Refining a minibinder against a Bacillales ATPase

We start with a minibinder of 65 residues that sets three helices and its N-terminal loop against an ATPase from Bacillales. Every structure and binding outcome here is predicted by computation, and none is measured.

The target, which may be a single domain of the protein: MEKVKSQIEGKTLVVERSFNAPRALVFEAFSTPAHLEAWWGPAGWKTEVRTFEFEPGGTWHYKMTCVDKEQGDYYGMESWGKSTFLEIDPHRKIVYTDAFSDADGHVNPELPVMTITNEFVDIPNGTLFISRSEFTDAESLQQVVEMGAVEGFSSQLERLDAIVSR

The starting design: MKTLADAYKGEERKIYLEALKDVIRLRKEGLTPAETLKEIKRTTKDKDFYDAAKAALIIAIHLFQ

Modelled complex:
């Protein structure tokens, strides 16, 4: 049985996963730059956090760089992201946008923006993590899912699990 | 911006949509993003097609993997 359950609701991708860790610890993995640098991003890419203002209205600006020579023409490539936190309910919920940016933090308006709601719910022996990623439209979501978005998100969550597991 | 294709116009949009079809096909066959790009590079001489495929894959990588 897969550890990740997913479904599409209109233009929203819903992903659920349990963690054998307390809610506060799972939440901390999303609210600490050092933790994000350890699990955020695709396999073979290194994440570096430039700015992290963990409060409503705050900015999270980061770079992902491909450091895996076996990925060919991607090796050495950079991708910058800029997120804005919209809502933070400590240990329970984080709502933020995620957009493509340049190194100076200028958002690229030609590229998609997602709005993500992450919830952390107590369950016996751990935490149920529920992520809702709202895309601009259902077609863009479908294309990203067909390109392997659920598999990629699952891979990131496995690395998060390694950080928060006892 | 509404869809990934909406960033492109005219001939560029056509090339992007065709590249996206190949990307999706190869990803469904089980190739990783890097393997997909390598295969497209092997099978096309069209730099614009390759660049479109590379861009589509990096967007998906950024969003989720």
């Amino acid at each position: 049985m897969e550890k990740v359950k997913s479904q599409i609701e209109g233009k929203t991708l819903v992903v659920e996963r349990s963690f054998n860790a307390p809610r506060a610890l799972v939440f901390e993995a999303f609210s600490t730059p050092a933790h994000l640098e350890a699990w955020w991003g695709p396999a073979g890419w290194k994440t570096e956090v430039r700015t992290f203002e963990f409060e409503p209205g705050g900015t999270w600006h980061y770079k992902m760089t491909c450091v895996d020579k076996e990925q060919g023409d991607y090796y050495g490539m950079e991708s910058w992201g800029k997120s804005t936190f919209l809502e933070i309910d400590p240990h329970r919920k984080i709502v933020y946008t995620d957009a493509f940016s340049d190194a100076d933090g200028h958002v690229n308006p030609e590229l998609p923006v997602m709005t993500i709601t992450n919830e952390f719910v107590d369950i016996p022996n751990g935490t149920l993590f529920i992520s809702r990623s709202e895309f601009t439209d259902a077609e863009s979501l479908q294309q990203v899912v067909e390109m392997g978005a659920v598999e990629g998100f699952s891979s990131q969550l496995e690395r998060l699990d390694a950080i928060v597991s006892r | 911006m509404k869809t990934l294709a909406d960033a492109y116009k005219g001939e560029e949009r056509k090339i992007y949509l065709e590249a996206l079809k190949d990307v999706i096909r190869l990803r469904k066959e089980g190739l990783t993003p890097a393997e997909t790009l390598k295969e497209i590079k092997r099978t096309t001489k069209d730099k614009d097609f390759y660049d479109a495929a590379k861009a589509a894959l990096i967007i998906a990588i950024h969003l989720f993997q």

The binder's third helix makes much of the interface. At its end, F64 sits in a hydrophobic pocket lined by the target's L13, M114, S133, F135, V144, A149 and F153. Nearby, the binder's H62 and L63 lie against target F100, and H62 hydrogen-bonds to target S79. The first helix covers the target's E146 and M147, while the second reaches a target loop carrying D73 and Y74. Each candidate makes one or two swaps in the binder and is compared with the best design so far.

The first candidate combines L37K with F64Y, and it is predicted to impair binding. Originally, binder L37 rests against target Y74 and binder F64 fills the pocket. The altered binder cannot be placed reliably, so we have no new contacts to inspect. Both swaps put polar groups where nonpolar ones sat, a plausible cost, though we cannot separate their effects.

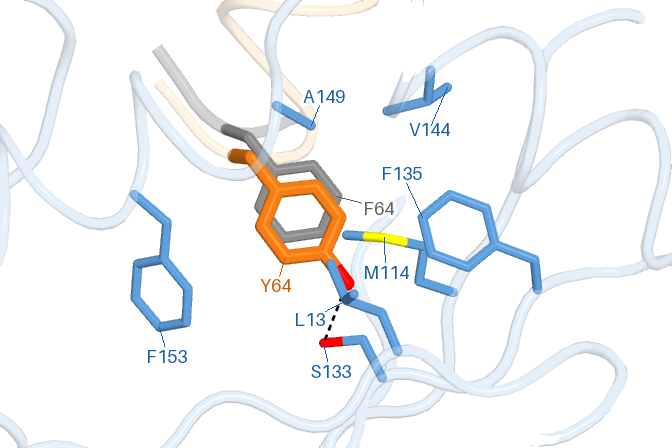
The F64Y swap, with the old side chain in gray, the new one in orange, and target residues including L13, F135 and F153 in blue. These views use one predicted model apiece and draw its polar contacts as dashes; a bond that most other predictions lack is treated as absent in the text.

Next come R27M and L63S, and predicted affinity falls. Methionine still touches target M147, but it cannot make the arginine's hydrogen bond to that residue's backbone. Serine keeps the leucine's contact with target M114 while losing F100 and V144. The backbone hydrogen bond between binder F64 and target F153 also disappears. Either swap could account for the result.

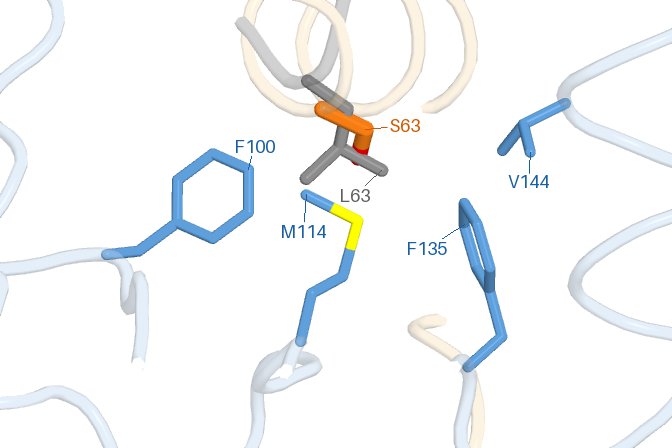
The L63S swap beside target F100, M114, F135 and V144.

Pairing L37F with F64M is computed to be unfavorable. The new ring at position 37 touches target D73 as well as Y74. The methionine at 64 preserves the backbone hydrogen bonds to target F153 and Q156, but it lies along M147, G148 and A149, away from the pocket's deeper residues. An emptied pocket is a likely cost, although the other swap may contribute.

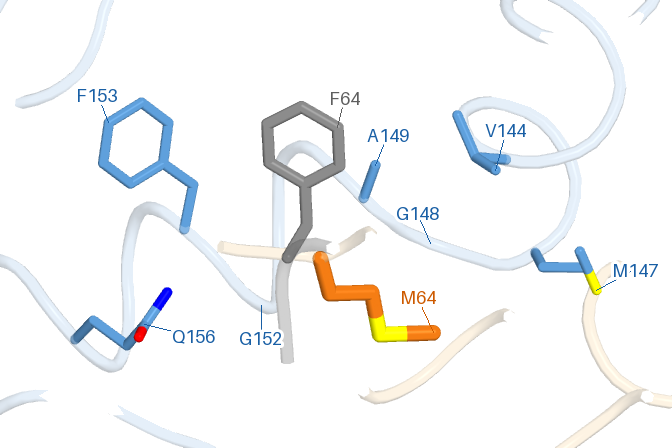
The F64M swap among target residues including M147, G148, A149 and F153.

With L4N and R27L, the design is less likely to bind, by the model. Binder L4 leans on target P112, whereas asparagine only grazes it and L111. Leucine at 27 stays against target M147 without the hydrogen bond, and binder F64 again loses its backbone bond to target F153. Both nonpolar replacements hint that the arginine's polar tip matters, but each comes with a second swap.

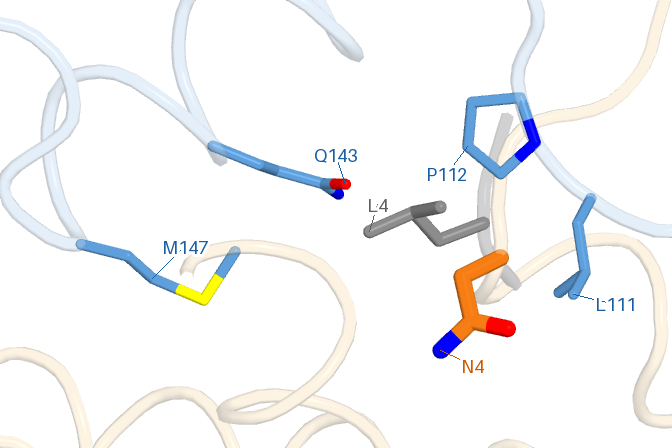
The L4N swap with target L111, P112, Q143 and M147.

Now take L63F and Q65F, which leave predicted affinity about where it was. Phenylalanine at 63 retains target F100 and M114 and trades V144 for P112. At the binder's C-terminus, a glutamine that hardly meets the target becomes a ring lying against its P42, M147 and G148. That added contact brings no evident benefit, so we keep the starting design.

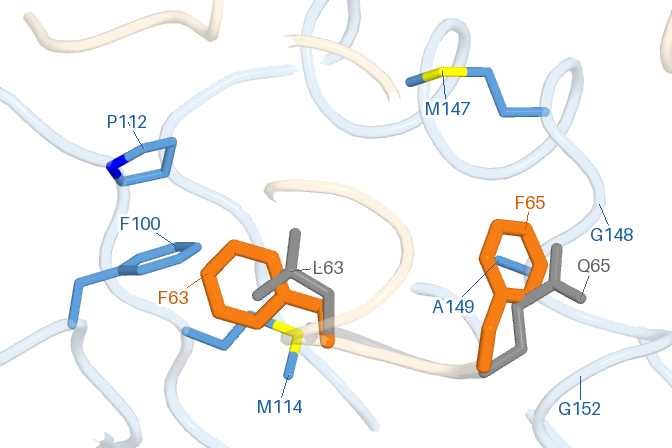
The L63F and Q65F swaps with target residues including F100, M114, M147 and G148.

A candidate carrying K54I and Q65F is predicted to impair binding. Binder K54 touches target Y74 and M77 and hydrogen-bonds to Y74 through its backbone. Isoleucine keeps only M77, and binder I58 loses target W45. The terminal phenylalanine again meets target M147 and G148. Since Q65F was tolerated in the previous pairing, suspicion falls on the lost link to Y74, though K54I is not tested alone.

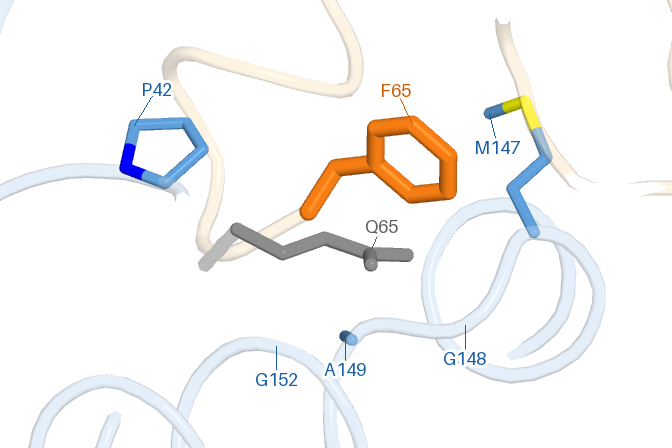
The Q65F swap near target P42, M147, G148, A149 and G152.

On its own, L37F is computed to be unfavorable. The leucine rests on target Y74, while the phenylalanine here contacts D73 instead. Exchanging an aromatic neighbor for a charged one would suit a hydrophobic side chain poorly. In the earlier pairing the ring also met D73, even with Y74 retained, so it may simply be too bulky for this spot.

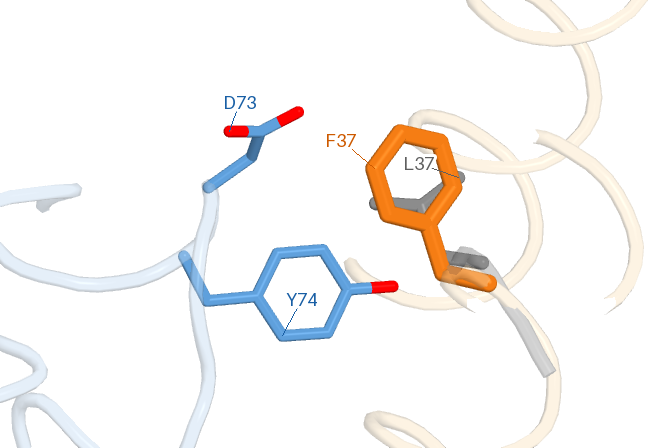
The L37F swap beside target D73 and Y74.

When T3H joins I24V, the result is computed to be roughly neutral. Histidine hydrogen-bonds to target Q143, where threonine only brushed D137, E139 and S140. Valine maintains the isoleucine's contact with target E146. A new hydrogen bond from a loop may do little more than replace one with water. Neither swap is carried forward.

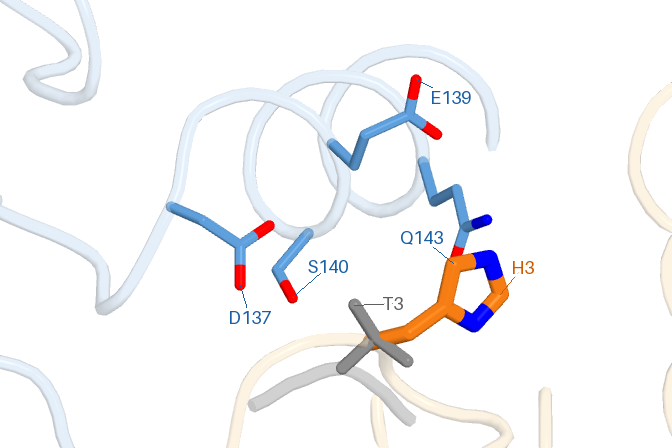
The T3H swap with target D137, E139, S140 and Q143.

With the single swap K54N, predicted affinity rises sharply. Lysine lay along target Y74 and M77 and bonded to Y74 through its backbone. Asparagine gives up that packing and hydrogen-bonds to Y74 with its side chain. Elsewhere, binder A34 gains target Y74, binder T3 and L4 gain target D137 and S140, and binder I58 and I61 lose target W45. A short polar side chain may seat the tyrosine better than either a long lysine or a nonpolar isoleucine, although the contacts alone do not explain so large a gain. This becomes the best design so far.

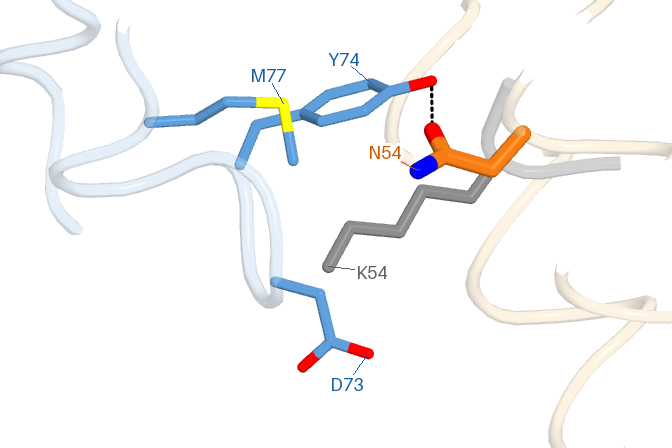
The K54N swap beside target D73, Y74 and M77.

Adding T3S and A60L to that design is predicted to improve binding. Alanine at 60 touched target M147, and leucine extends to A149 as well, plausibly filling spare hydrophobic space. Serine at 3 lets go of target D137, and the binder's loop shifts, with L4 leaving target P112 and S140 for L111, and binder A5 meeting target E110 and L111. We cannot assign the gain to either swap, and both go forward with K54N.

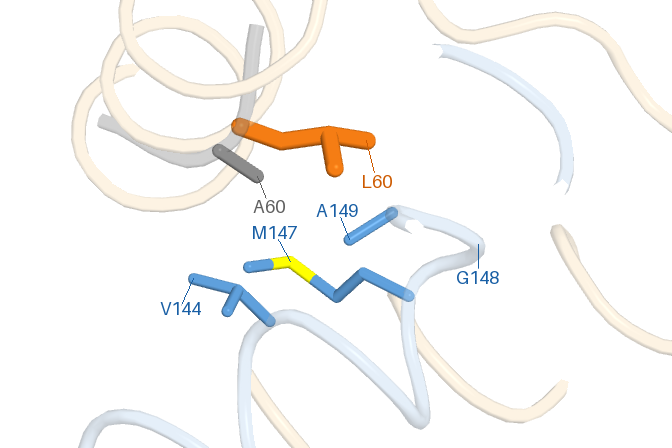
The A60L swap with target V144, M147, G148 and A149.

The next candidate carries L20M and I24R and is less likely to bind, by the model. Methionine keeps the leucine's contacts with target Q143 and M147. Arginine touches target E146, as isoleucine did, and adds a salt bridge to it, while the binder's N-terminal loop rearranges again. These contacts do not readily explain the decline. Binder K28 already pairs with E146 in the starting design, so another positive charge may have little to offer.

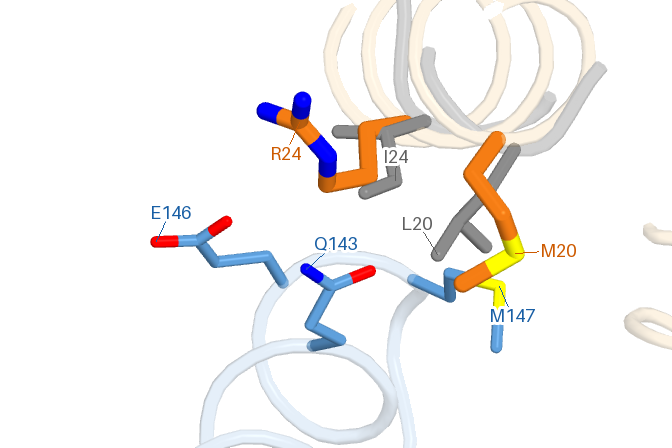
The L20M and I24R swaps beside target Q143, E146 and M147.

Together, A7Q and Q65G are computed to be favorable. Alanine at 7 had no lasting contact, and glutamine only skims target E110 and L111. Binder Q65 had by now settled against target P42 and G152, its backbone hydrogen-bonding to G41 and Q156, and glycine retains just a light touch on them. Meanwhile the binder's L4 and A5 leave target L111, binder S3 hydrogen-bonds to target Q143, and the L4 backbone bonds to target S140. The gain may therefore be indirect, since the swapped residues' own contacts do not account for it. Both swaps join the best design so far.

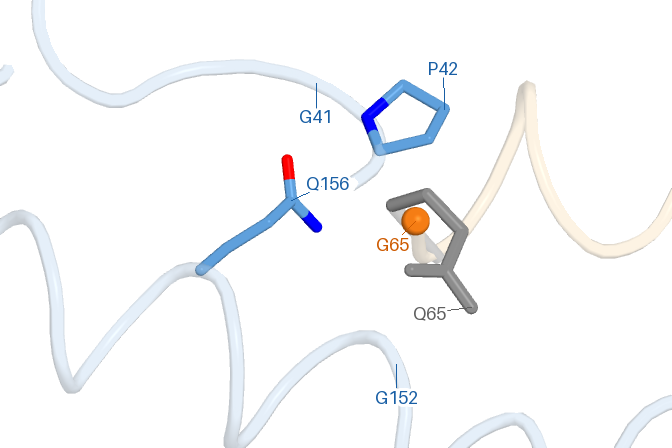
The Q65G swap with target G41, P42, G152 and Q156.

For I24H with Y50F, predicted affinity falls. Histidine reaches beyond the isoleucine's contact with target E146 to touch Q143 and M147, bonding to the Q143 backbone, but binder S3 and L4 lose their hold on Q143. Phenylalanine at 50 lacks the hydroxyl that bonded to target D73 and scarcely reaches it. Either loss could outweigh what the histidine adds.

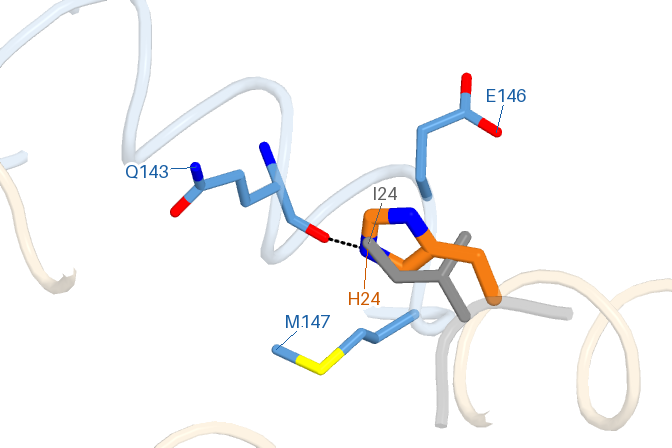
The I24H swap beside target Q143, E146 and M147.

The swap H62Y, made alone, is predicted to impair binding severely. The binder's histidine nestles among the target's Y62, M64 and F100 and hydrogen-bonds to S79. Its replacement keeps target M64 and F100 but loses target Y62 and the hydrogen bond, and binder S3 and L4 release target Q143. The site appears to need a compact ring with a precisely placed polar atom, and tyrosine is probably too long.

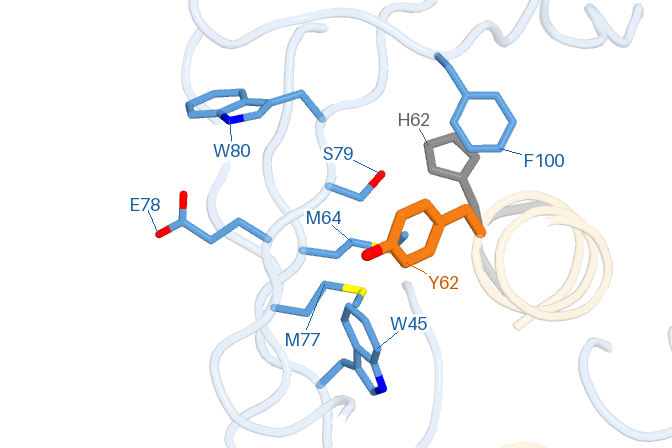
The binder's H62Y swap among target residues including W45, M64, S79 and F100.

Combining L4M and R27W makes the design far less likely to bind, by the model. In the best design so far, binder L4 lies against target S140, Q143 and V144, while binder R27 bonds to the target's M147 backbone and forms a salt bridge with E151. No dependable arrangement emerges for this candidate, so its contacts are unknown. Tryptophan cannot supply that salt bridge, but the swap at position 4 may share the blame.

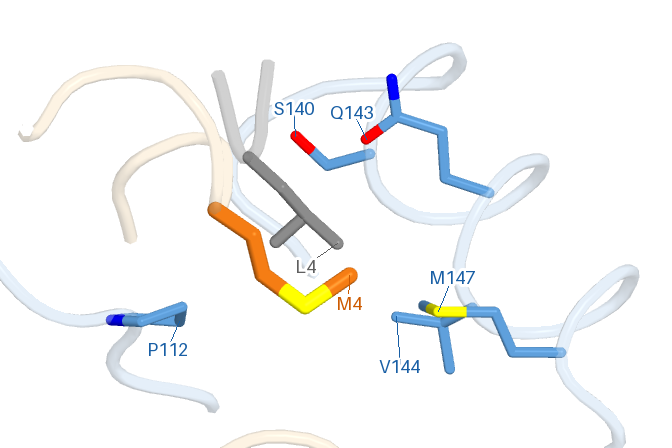
The L4M swap with target residues including S140, Q143 and V144.

Now consider L57F, which is computed to be unfavorable. Leucine sits at the edge of contact with target Y74 and M147, and phenylalanine presses against M147. Binder S3 and L4 lose target Q143, with L4 moving to target P112 and F135. The larger ring may disturb an already well-filled region, although that link is an inference.

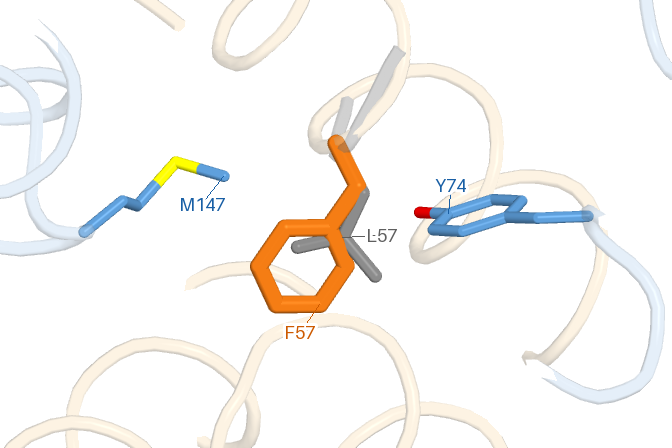
The L57F swap beside target Y74 and M147.

The best design overall carries T3S, A7Q, K54N, A60L and Q65G. Its interface is predicted with confidence, and by the model it is far more likely to bind than the starting design.

The final sequence: MKSLADQYKGEERKIYLEALKDVIRLRKEGLTPAETLKEIKRTTKDKDFYDAANAALIILIHLFG

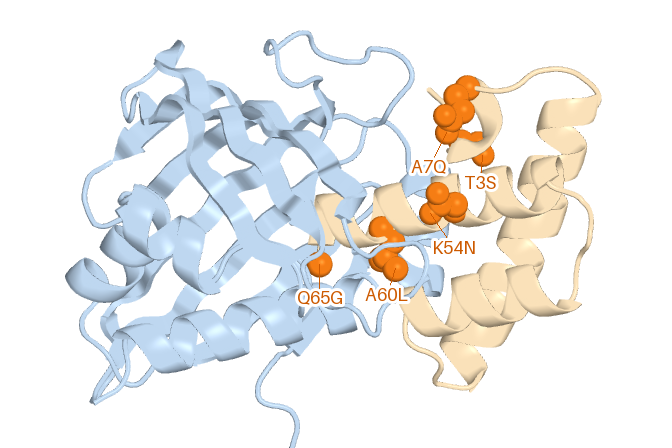
The final complex, with the target in pale blue, the binder in pale orange, and side chains that differ from the start as orange spheres.

So what does this target want from a binder? The predictions favor a third helix that places phenylalanine at 64 in the hydrophobic pocket, a sizable nonpolar residue at 63 against target F100 and M114, and histidine at 62 within reach of target S79. Around the target's D73 and Y74, they favor asparagine at binder position 54 and leucine at 37. The choices at 37, 54 and 62 have the firmest support, because single swaps isolate them.

More tentatively, the predictions favor leucine at 60 and arginine at 27 around target M147, tyrosine at 50 bonding to target D73, and an N-terminal loop that engages target S140 and Q143. Binder position 65 appears to need no side chain. They disfavor larger aromatic rings at 37, 57 and 62, as well as designs that vacate the pocket or give up the hydrogen bonds from 27, 50 and 54. Side chains of the right size, with polar groups that meet a partner, fare better here than those that merely add contact.